# Reading a nanobody interface, one mutation at a time

The target is a putative quinol monooxygenase from Rheinheimera.

Target sequence: MLTLVAEIVAEPGVAKQLKPLLEQLVGLTRKEYGCISYELYQESETHFLMFEEWLDQAALDKHMASVHFAEFNAAATQSNLLQQVKIRYLSRLN

Starting nanobody, numbered sequentially along the chain: DVQLQASGGGSVQAGGSLRLSCVASQNANTPMYRGWYRQVPGSQRERVALIYQSWYYLAGSVEGRFTISRDNAKNSIYLQMNNLKPEDSAVYYCRAGFKADYWGQGTQVTVSS

This is the structural model for those sequences.
């Protein structure tokens, strides 16, 4: 099982535009084979966290190659919504 | 289809810097993550850094010292390696993926005490 957190930082003033795109991404991603968890959190106006659990690396690779992931990134890029997204891999202790 | 050519490896003393480059044979506009892995003999390849548009990963062991970046006009990604340590010595491979998984031939980085 592969566990990660994506730290998603919106550009200033555009979080309202980013949030519905993230929610659409959640809905589509949860339908993927090998997606165990895909949970969106908001830490502040501009900072979001996606907690993710995947069956294995192959499942995550397929997610990153998916049409809906490409469409999310294209929409976010076209409107300059994302400042950065940092991925952190986690090891579960319990 | 996609060919990756890595360069910029070499020998430096601890505390030094190197910049690795990886040029792709095809246009970088295709949505494709790219990154760097490293391997010492007898070990598995270790994920060092990835980049895909605004998304990035840096291994905890290199955070604060290495920076990954891209130049779409040159179909290139870069790994800026600062404050190098002997444990960073490895063959560094660039990788590009999504539909198919492509690897470069690797470039040796050697950091001496």
């Amino acid at each position: 099982m592969l566990t990660l957190v994506a730290e998603i930082v919106a550009e200033p003033g555009v979080a309202k535009q980013l949030k519905p795109l993230l929610e659409q991404l959640v809905g589509l991603t949860r339908k993927e084979y090998g997606c165990i968890s895909y949970e969106l959190y908001q830490e502040s106006e501009t900072h979001f966290l996606m907690f993710e659990e995947w069956l294995d690396q192959a499942a995550l690779d397929k997610h990153m190659a998916s049409v809906h992931f490409a469409e999310f990134n294209a929409a976010a890029t076209q409107s300059n919504l994302l400042q950065q997204v940092k991925i952190r891999y986690l090891s579960r202790l319990n | 289809d996609v060919q990756l050519q890595a360069s910029g490896g070499g020998s430096v003393q601890a505390g030094g810097s190197l910049r690795l480059s990886c040029v792709a044979s095809q246009n970088a506009n295709t949505p494709m993550y790219r990154g760097w892995y490293r391997q010492v003999p007898g070990s598995q390849r270790e994920r060092v850094a990835l980049i895909y548009q605004s998304w990035y990963y840096l291994a905890g062991s290199v955070e604060g010292r290495f920076t990954i970046s891209r130049d779409n006009a040159k179909n290139s990604i870069y790994l800026q390696m600062n404050n190098l340590k002997p444990e960073d010595s490895a063959v560094y491979y660039c990788r590009a993926g999504f539909k198919a998984d492509y690897w470069g031939q690797g470039t040796q980085v050697t950091v001496s005490s």

Every structure and binding verdict here comes from computed predictions of the interface, not from measurement.

## CDR1 and CDR2

Candidate 1. Binder Tyr33 in CDR1 grazes target Asp61. Binder Trp55 in CDR2 rests against target Ala6, Phe69, Val85 and Ile87 and hydrogen-bonds to Asn73. Are Y33M and W55Y together predicted to disrupt association with the target?

Result: No, predicted association is promoted, and this becomes the running best. Flexible Met33 reaches target Met64, Tyr55 keeps the Asn73 bond and the Phe69 and Val85 contacts, and binder Lys99 meets target Ala65. Either mutation could be responsible.

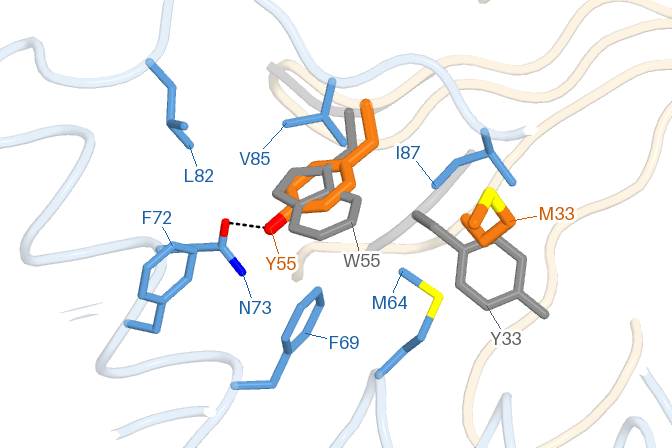
W55Y and Y33M, with old side chains gray, new ones orange, and target residues including Met64, Phe69 and Asn73 blue. In every panel, a dashed line is a polar contact in that particular model; the description keeps to bonds found in a majority of the models.

Candidate 2. Binder Leu50 in CDR2 only brushes target Tyr89. Is L50Q expected to increase affinity?

Result: Yes, a large increase is expected, and the mutation is kept. Gln50 lies against Tyr89 and hydrogen-bonds to it. That bond, impossible for a leucine side chain, probably explains the gain.

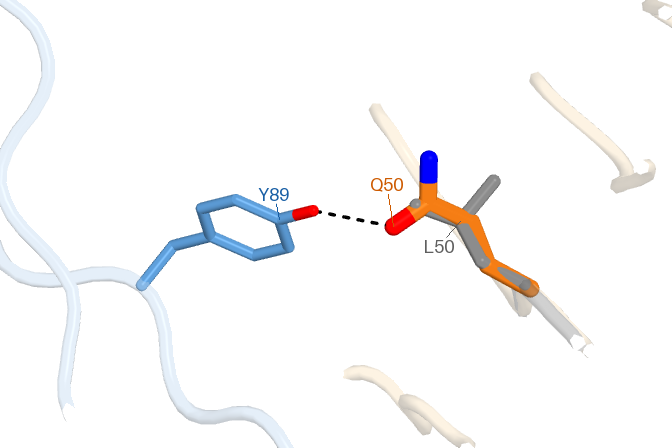
L50Q beside target Tyr89.

## Along the target's strand

Candidate 3. Binder Tyr57 in CDR2 sits against target Ile87 and Tyr89. In the model, does Y57L tighten or loosen the complex?

Result: It greatly loosens the modelled complex, and no reliable binding arrangement emerges. Leucine is hydrophobic but may lack the broad, flat face this surface needs.

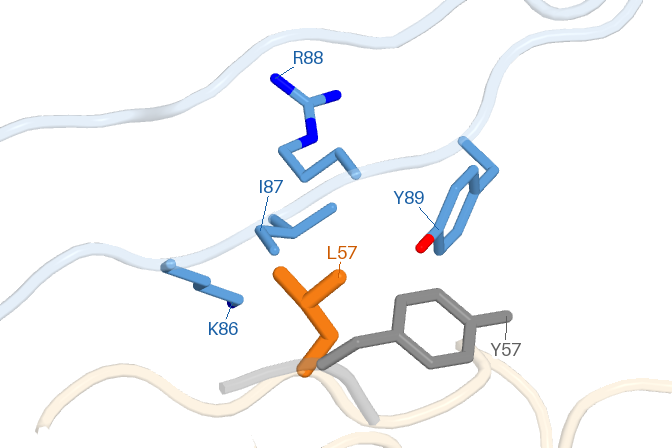
Y57L overlaid on the earlier pose, near target Ile87 and Tyr89.

Candidate 4. The running best still has Tyr57 against target Ile87 and Tyr89. Is Y57I predicted to disrupt association?

Result: Yes, predicted association is severely disrupted, and the binder's placement is uncertain. A second aliphatic failure suggests that tyrosine's ring, reach or hydroxyl matters beyond hydrophobicity.

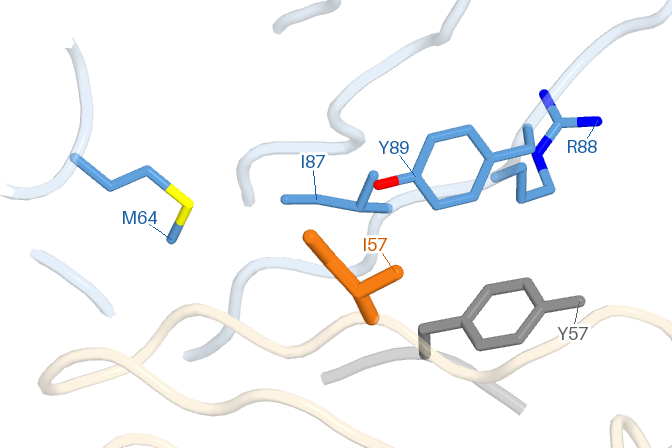
Y57I near target Met64, Ile87 and Tyr89.

Candidate 5. Binder Tyr56 in CDR2 forms backbone hydrogen bonds with target Val85 and Ile87 and leans on Val85 and Lys86. Is Y56D expected to increase affinity?

Result: No; a large decrease is expected, with no dependable structure to inspect. Although Lys86 offers an opposite charge, aspartate generally favors strands poorly and may undermine the backbone pairing.

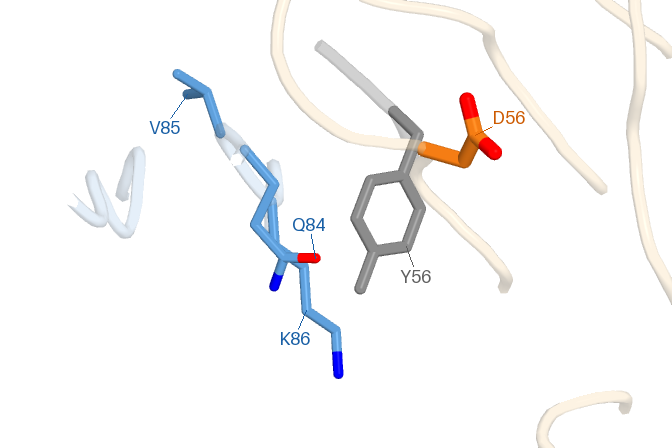
Y56D overlaid on the earlier pose, beside target Gln84, Val85 and Lys86.

Candidate 6. Binder Tyr56 and Tyr57 line the target strand, while Arg95 in CDR3 forms a salt bridge with target Asp61. In the model, do Y56R, Y57R and R95K tighten or loosen the complex?

Result: They loosen the modelled complex sharply, leaving its geometry unresolved. Replacing two rings with positive charges near target Lys86 is a plausible cause, though no mutation is isolated.

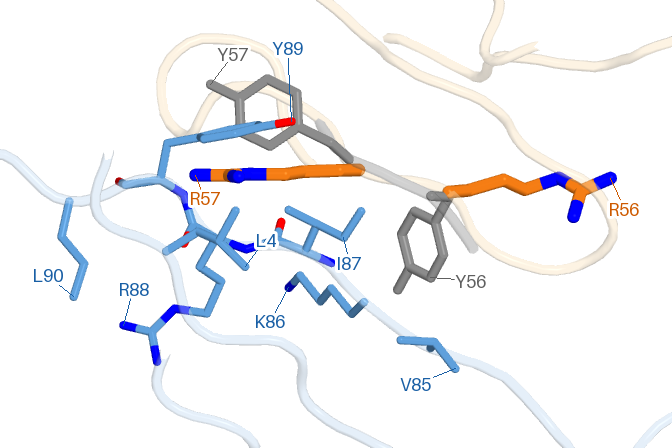
Y56R and Y57R overlaid on the earlier pose, near target Lys86, Ile87 and Arg88.

Candidate 7. Binder Ser54 in CDR2 bonds backbone to backbone with target Val85, Tyr56 pairs with the same strand, and Phe98 in CDR3 touches target Ala65. Are S54I, Y56V and F98A predicted to disrupt association?

Result: No, predicted association is promoted, and all three enter the running best. The backbone bonds persist, Ile54 adds hydrophobic contact with target Leu82 and Val85, and Val56 meets target Gln84. Ala98 merely skims the target's helix, while binder Met33 gains target Leu60. The added packing may help, but credit cannot be divided here.

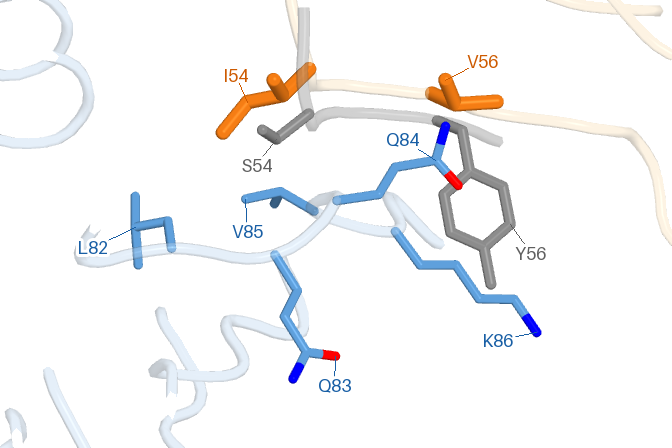
Y56V and S54I along target Leu82 to Lys86.

## The helical face and neighboring strand

Candidate 8. Binder Pro31 in CDR1 lightly touches target Met64 and Ala65. Is P31I expected to increase affinity?

Result: No; a large decrease is expected. Ile31 grazes Ala65, and binder Tyr55 gains target Ile87. These contacts do not explain the loss; proline may help shape the loop.

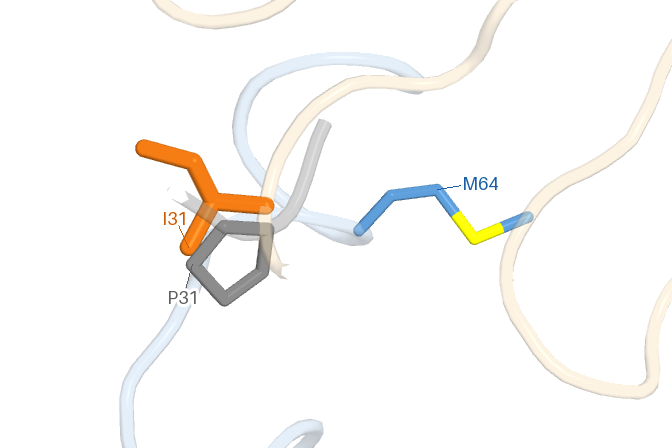
P31I near target Met64.

Candidate 9. Binder Ile54 contacts target Leu82 and Val85. Binder Tyr55 contacts target Phe69 and Val85 and hydrogen-bonds to Asn73. In the model, do I54V and Y55K tighten or loosen the complex?

Result: The modelled complex is much looser, with no trustworthy placement. Lysine's charge probably suits this largely hydrophobic patch poorly, although shortening residue 54 may contribute.

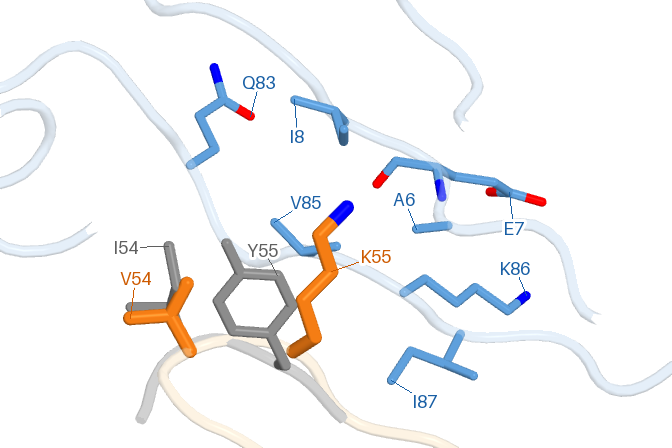
Y55K and I54V overlaid on the earlier pose, near target Ala6, Val85 and Ile87.

Candidate 10. Binder Val56 touches target Gln84 and pairs with the backbone of Val85 and Ile87. Is V56Y predicted to disrupt association?

Result: No, predicted association is promoted, and tyrosine returns to the running best. It keeps the backbone bonds and regains contact with target Val85 and Lys86, while binder Ile54 picks up Gln84. The ring probably covers the strand better. Candidate 7's gain therefore seems to come from S54I, F98A or both.

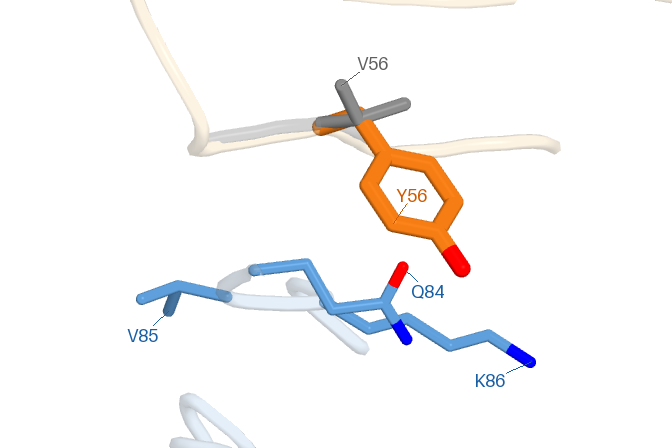
V56Y beside target Gln84, Val85 and Lys86.

Candidate 11. Binder Tyr52 in CDR2 nestles against target Met64 and Phe69 and hydrogen-bonds to the Met64 backbone. Binder Tyr56 covers target Val85 and Lys86. Are Y52G and Y56V expected to increase affinity?

Result: No; a large decrease is expected. Gly52 makes no lasting contact, Val56 turns to target Gln84, and the bond to target Asn73 passes from binder Tyr55 to Gln53. Valine alone carries a smaller penalty, so losing Tyr52 probably adds to the damage.

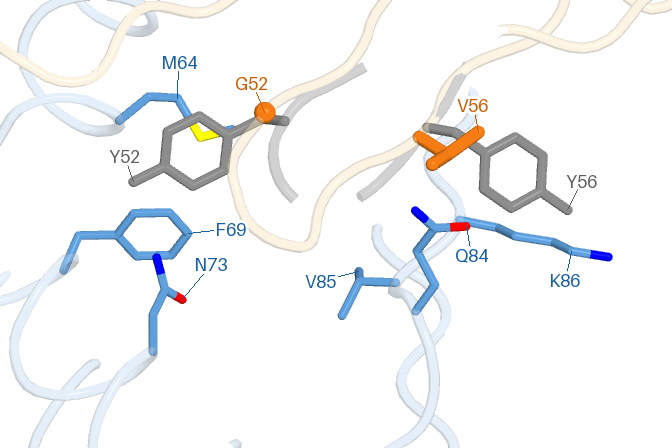
Y56V and Y52G with target Met64, Phe69, Asn73 and Val85.

Candidate 12. Binder Tyr52, Tyr55 and Tyr56 hydrogen-bond to the target's Met64, Asn73 and strand backbone, respectively. In the model, do Y52M, Y55F and Y56W tighten or loosen the complex?

Result: They loosen the modelled complex greatly, and its contacts cannot be assigned. Lost hydroxyls at 52 and 55 or extra bulk at 56 could each be responsible.

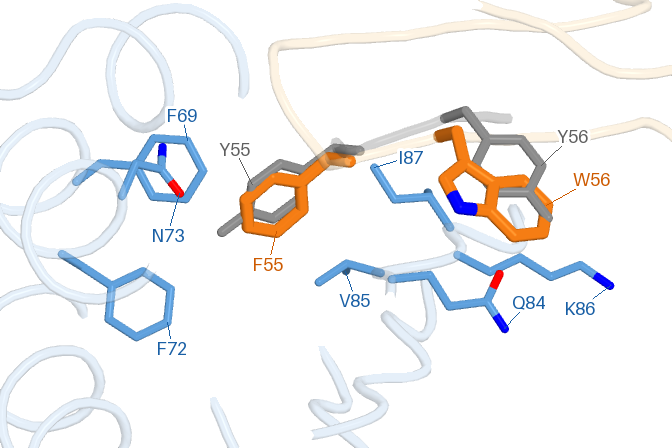
Y55F and Y56W near target Phe69, Asn73 and Lys86.

## Around target Asp61, Met64 and Tyr89

Candidate 13. Binder Met33 touches target Leu60 and Met64, and binder Gln50 hydrogen-bonds to target Tyr89. Are M33L and Q50R predicted to disrupt association?

Result: Yes, predicted association is severely disrupted. The binder shifts, and neither new residue holds a contact. Its Arg47 loses target Gln57 and Tyr89, and its Tyr52 loses the Met64 bond. Branched leucine or long, charged arginine may fit badly enough to unsettle these neighbors.

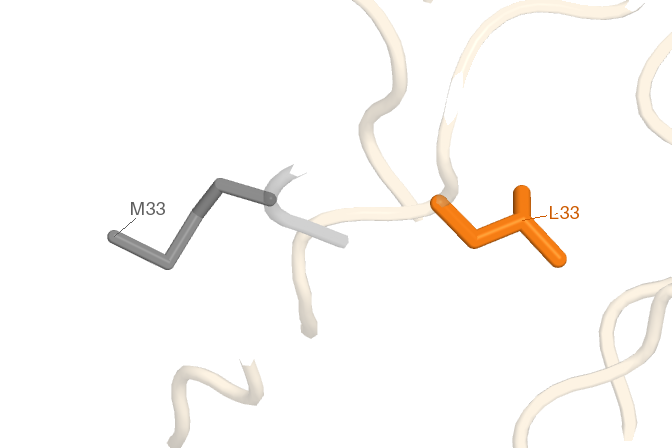
M33L with the old binder overlaid on the new pose and no target residue close enough to draw.

Candidate 14. Binder Tyr52 contacts target Met64 and Phe69, Tyr56 lines the strand, and Arg95 pairs with target Asp61. Are Y52D, Y56F and R95W expected to increase affinity?

Result: No; a large decrease is expected, without a credible bound structure. Placing a charge beside hydrophobic residues and removing the salt bridge are both plausible causes.

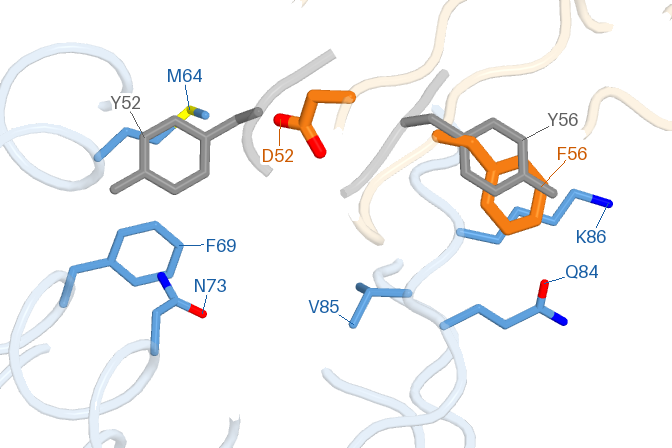
Y56F and Y52D near target Met64, Phe69 and Lys86.

Candidate 15. Binder Arg95 forms its salt bridge with target Asp61, which Gly97 in CDR3 just brushes. In the model, do R95M and G97D tighten or loosen the complex?

Result: The modelled complex is far looser. Met95 has no stable partner, and Asp97 touches target Gln57. Target Met64 loses its bond to binder Tyr52 and its contact with Tyr55. A more negative CDR3 probably suits Asp61 poorly.

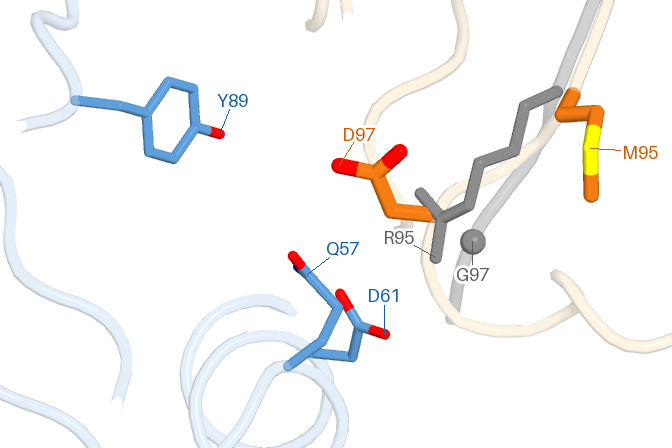
G97D and R95M near target Gln57, Asp61 and Tyr89, with the old binder overlaid on the new pose.

Candidate 16. Binder Tyr52 spans target Met64 and Phe69, and binder Gly97 grazes target Asp61. Are Y52Q and G97E predicted to disrupt association?

Result: Yes, predicted association is severely disrupted. Gln52 keeps the Met64 bond and contact but loses Phe69, while Glu97 presses against the likewise negative Asp61. Lost ring packing, repulsion or both may be responsible.

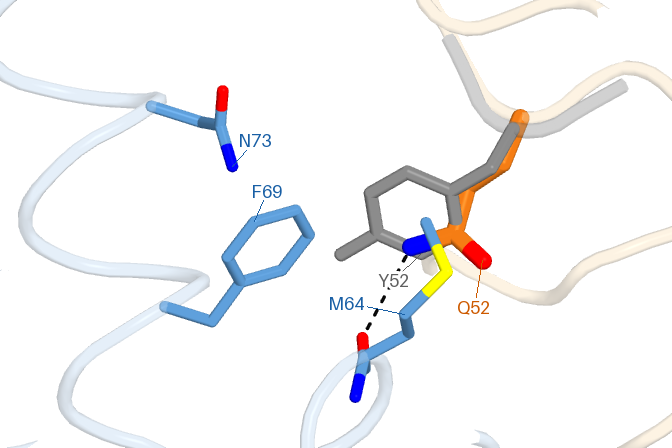
Y52Q near target Met64, Phe69 and Asn73.

## The whole interface

Candidate 10 is the overall best, carrying Y33M, L50Q, S54I, W55Y and F98A. Its interface is modelled with confidence, and its predicted binding is far better than the starting nanobody's.

Final sequence: DVQLQASGGGSVQAGGSLRLSCVASQNANTPMMRGWYRQVPGSQRERVAQIYQIYYYLAGSVEGRFTISRDNAKNSIYLQMNNLKPEDSAVYYCRAGAKADYWGQGTQVTVSS

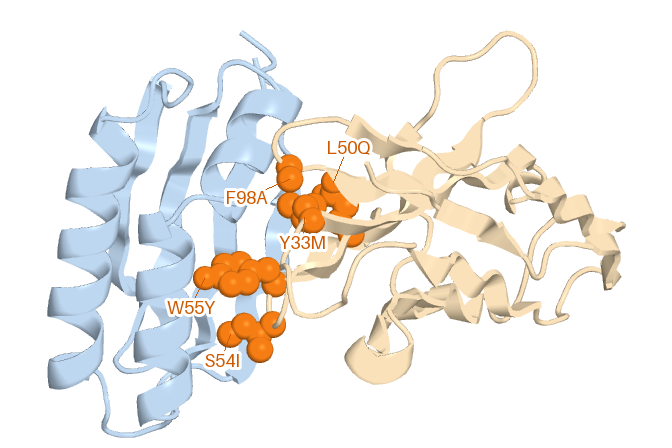
The final complex, with the target pale blue, the binder pale orange and side chains that differ from the start as orange spheres.

The predictions favor a CDR2 that pairs its backbone with target Val85 and Ile87 through positions 54 and 56. They favor tyrosine over aliphatic leucine or isoleucine at 57, tyrosine over valine or aspartate at 56, and a hydrogen-bonding glutamine at 50 facing target Tyr89.

With support only from combined mutations, they also favor hydrophobic Met33 and Ile54, rings that can hydrogen-bond at 52 and 55, and positive Arg95 opposite target Asp61. Framework Arg47 contacts target Gln57 and Tyr89, and framework Glu63 pairs with target Lys86, though neither is varied.

The predictions argue against replacing Pro31 with isoleucine and, less directly, against new charges on the CDR2 contact face or acidic residues at 97 near target Asp61.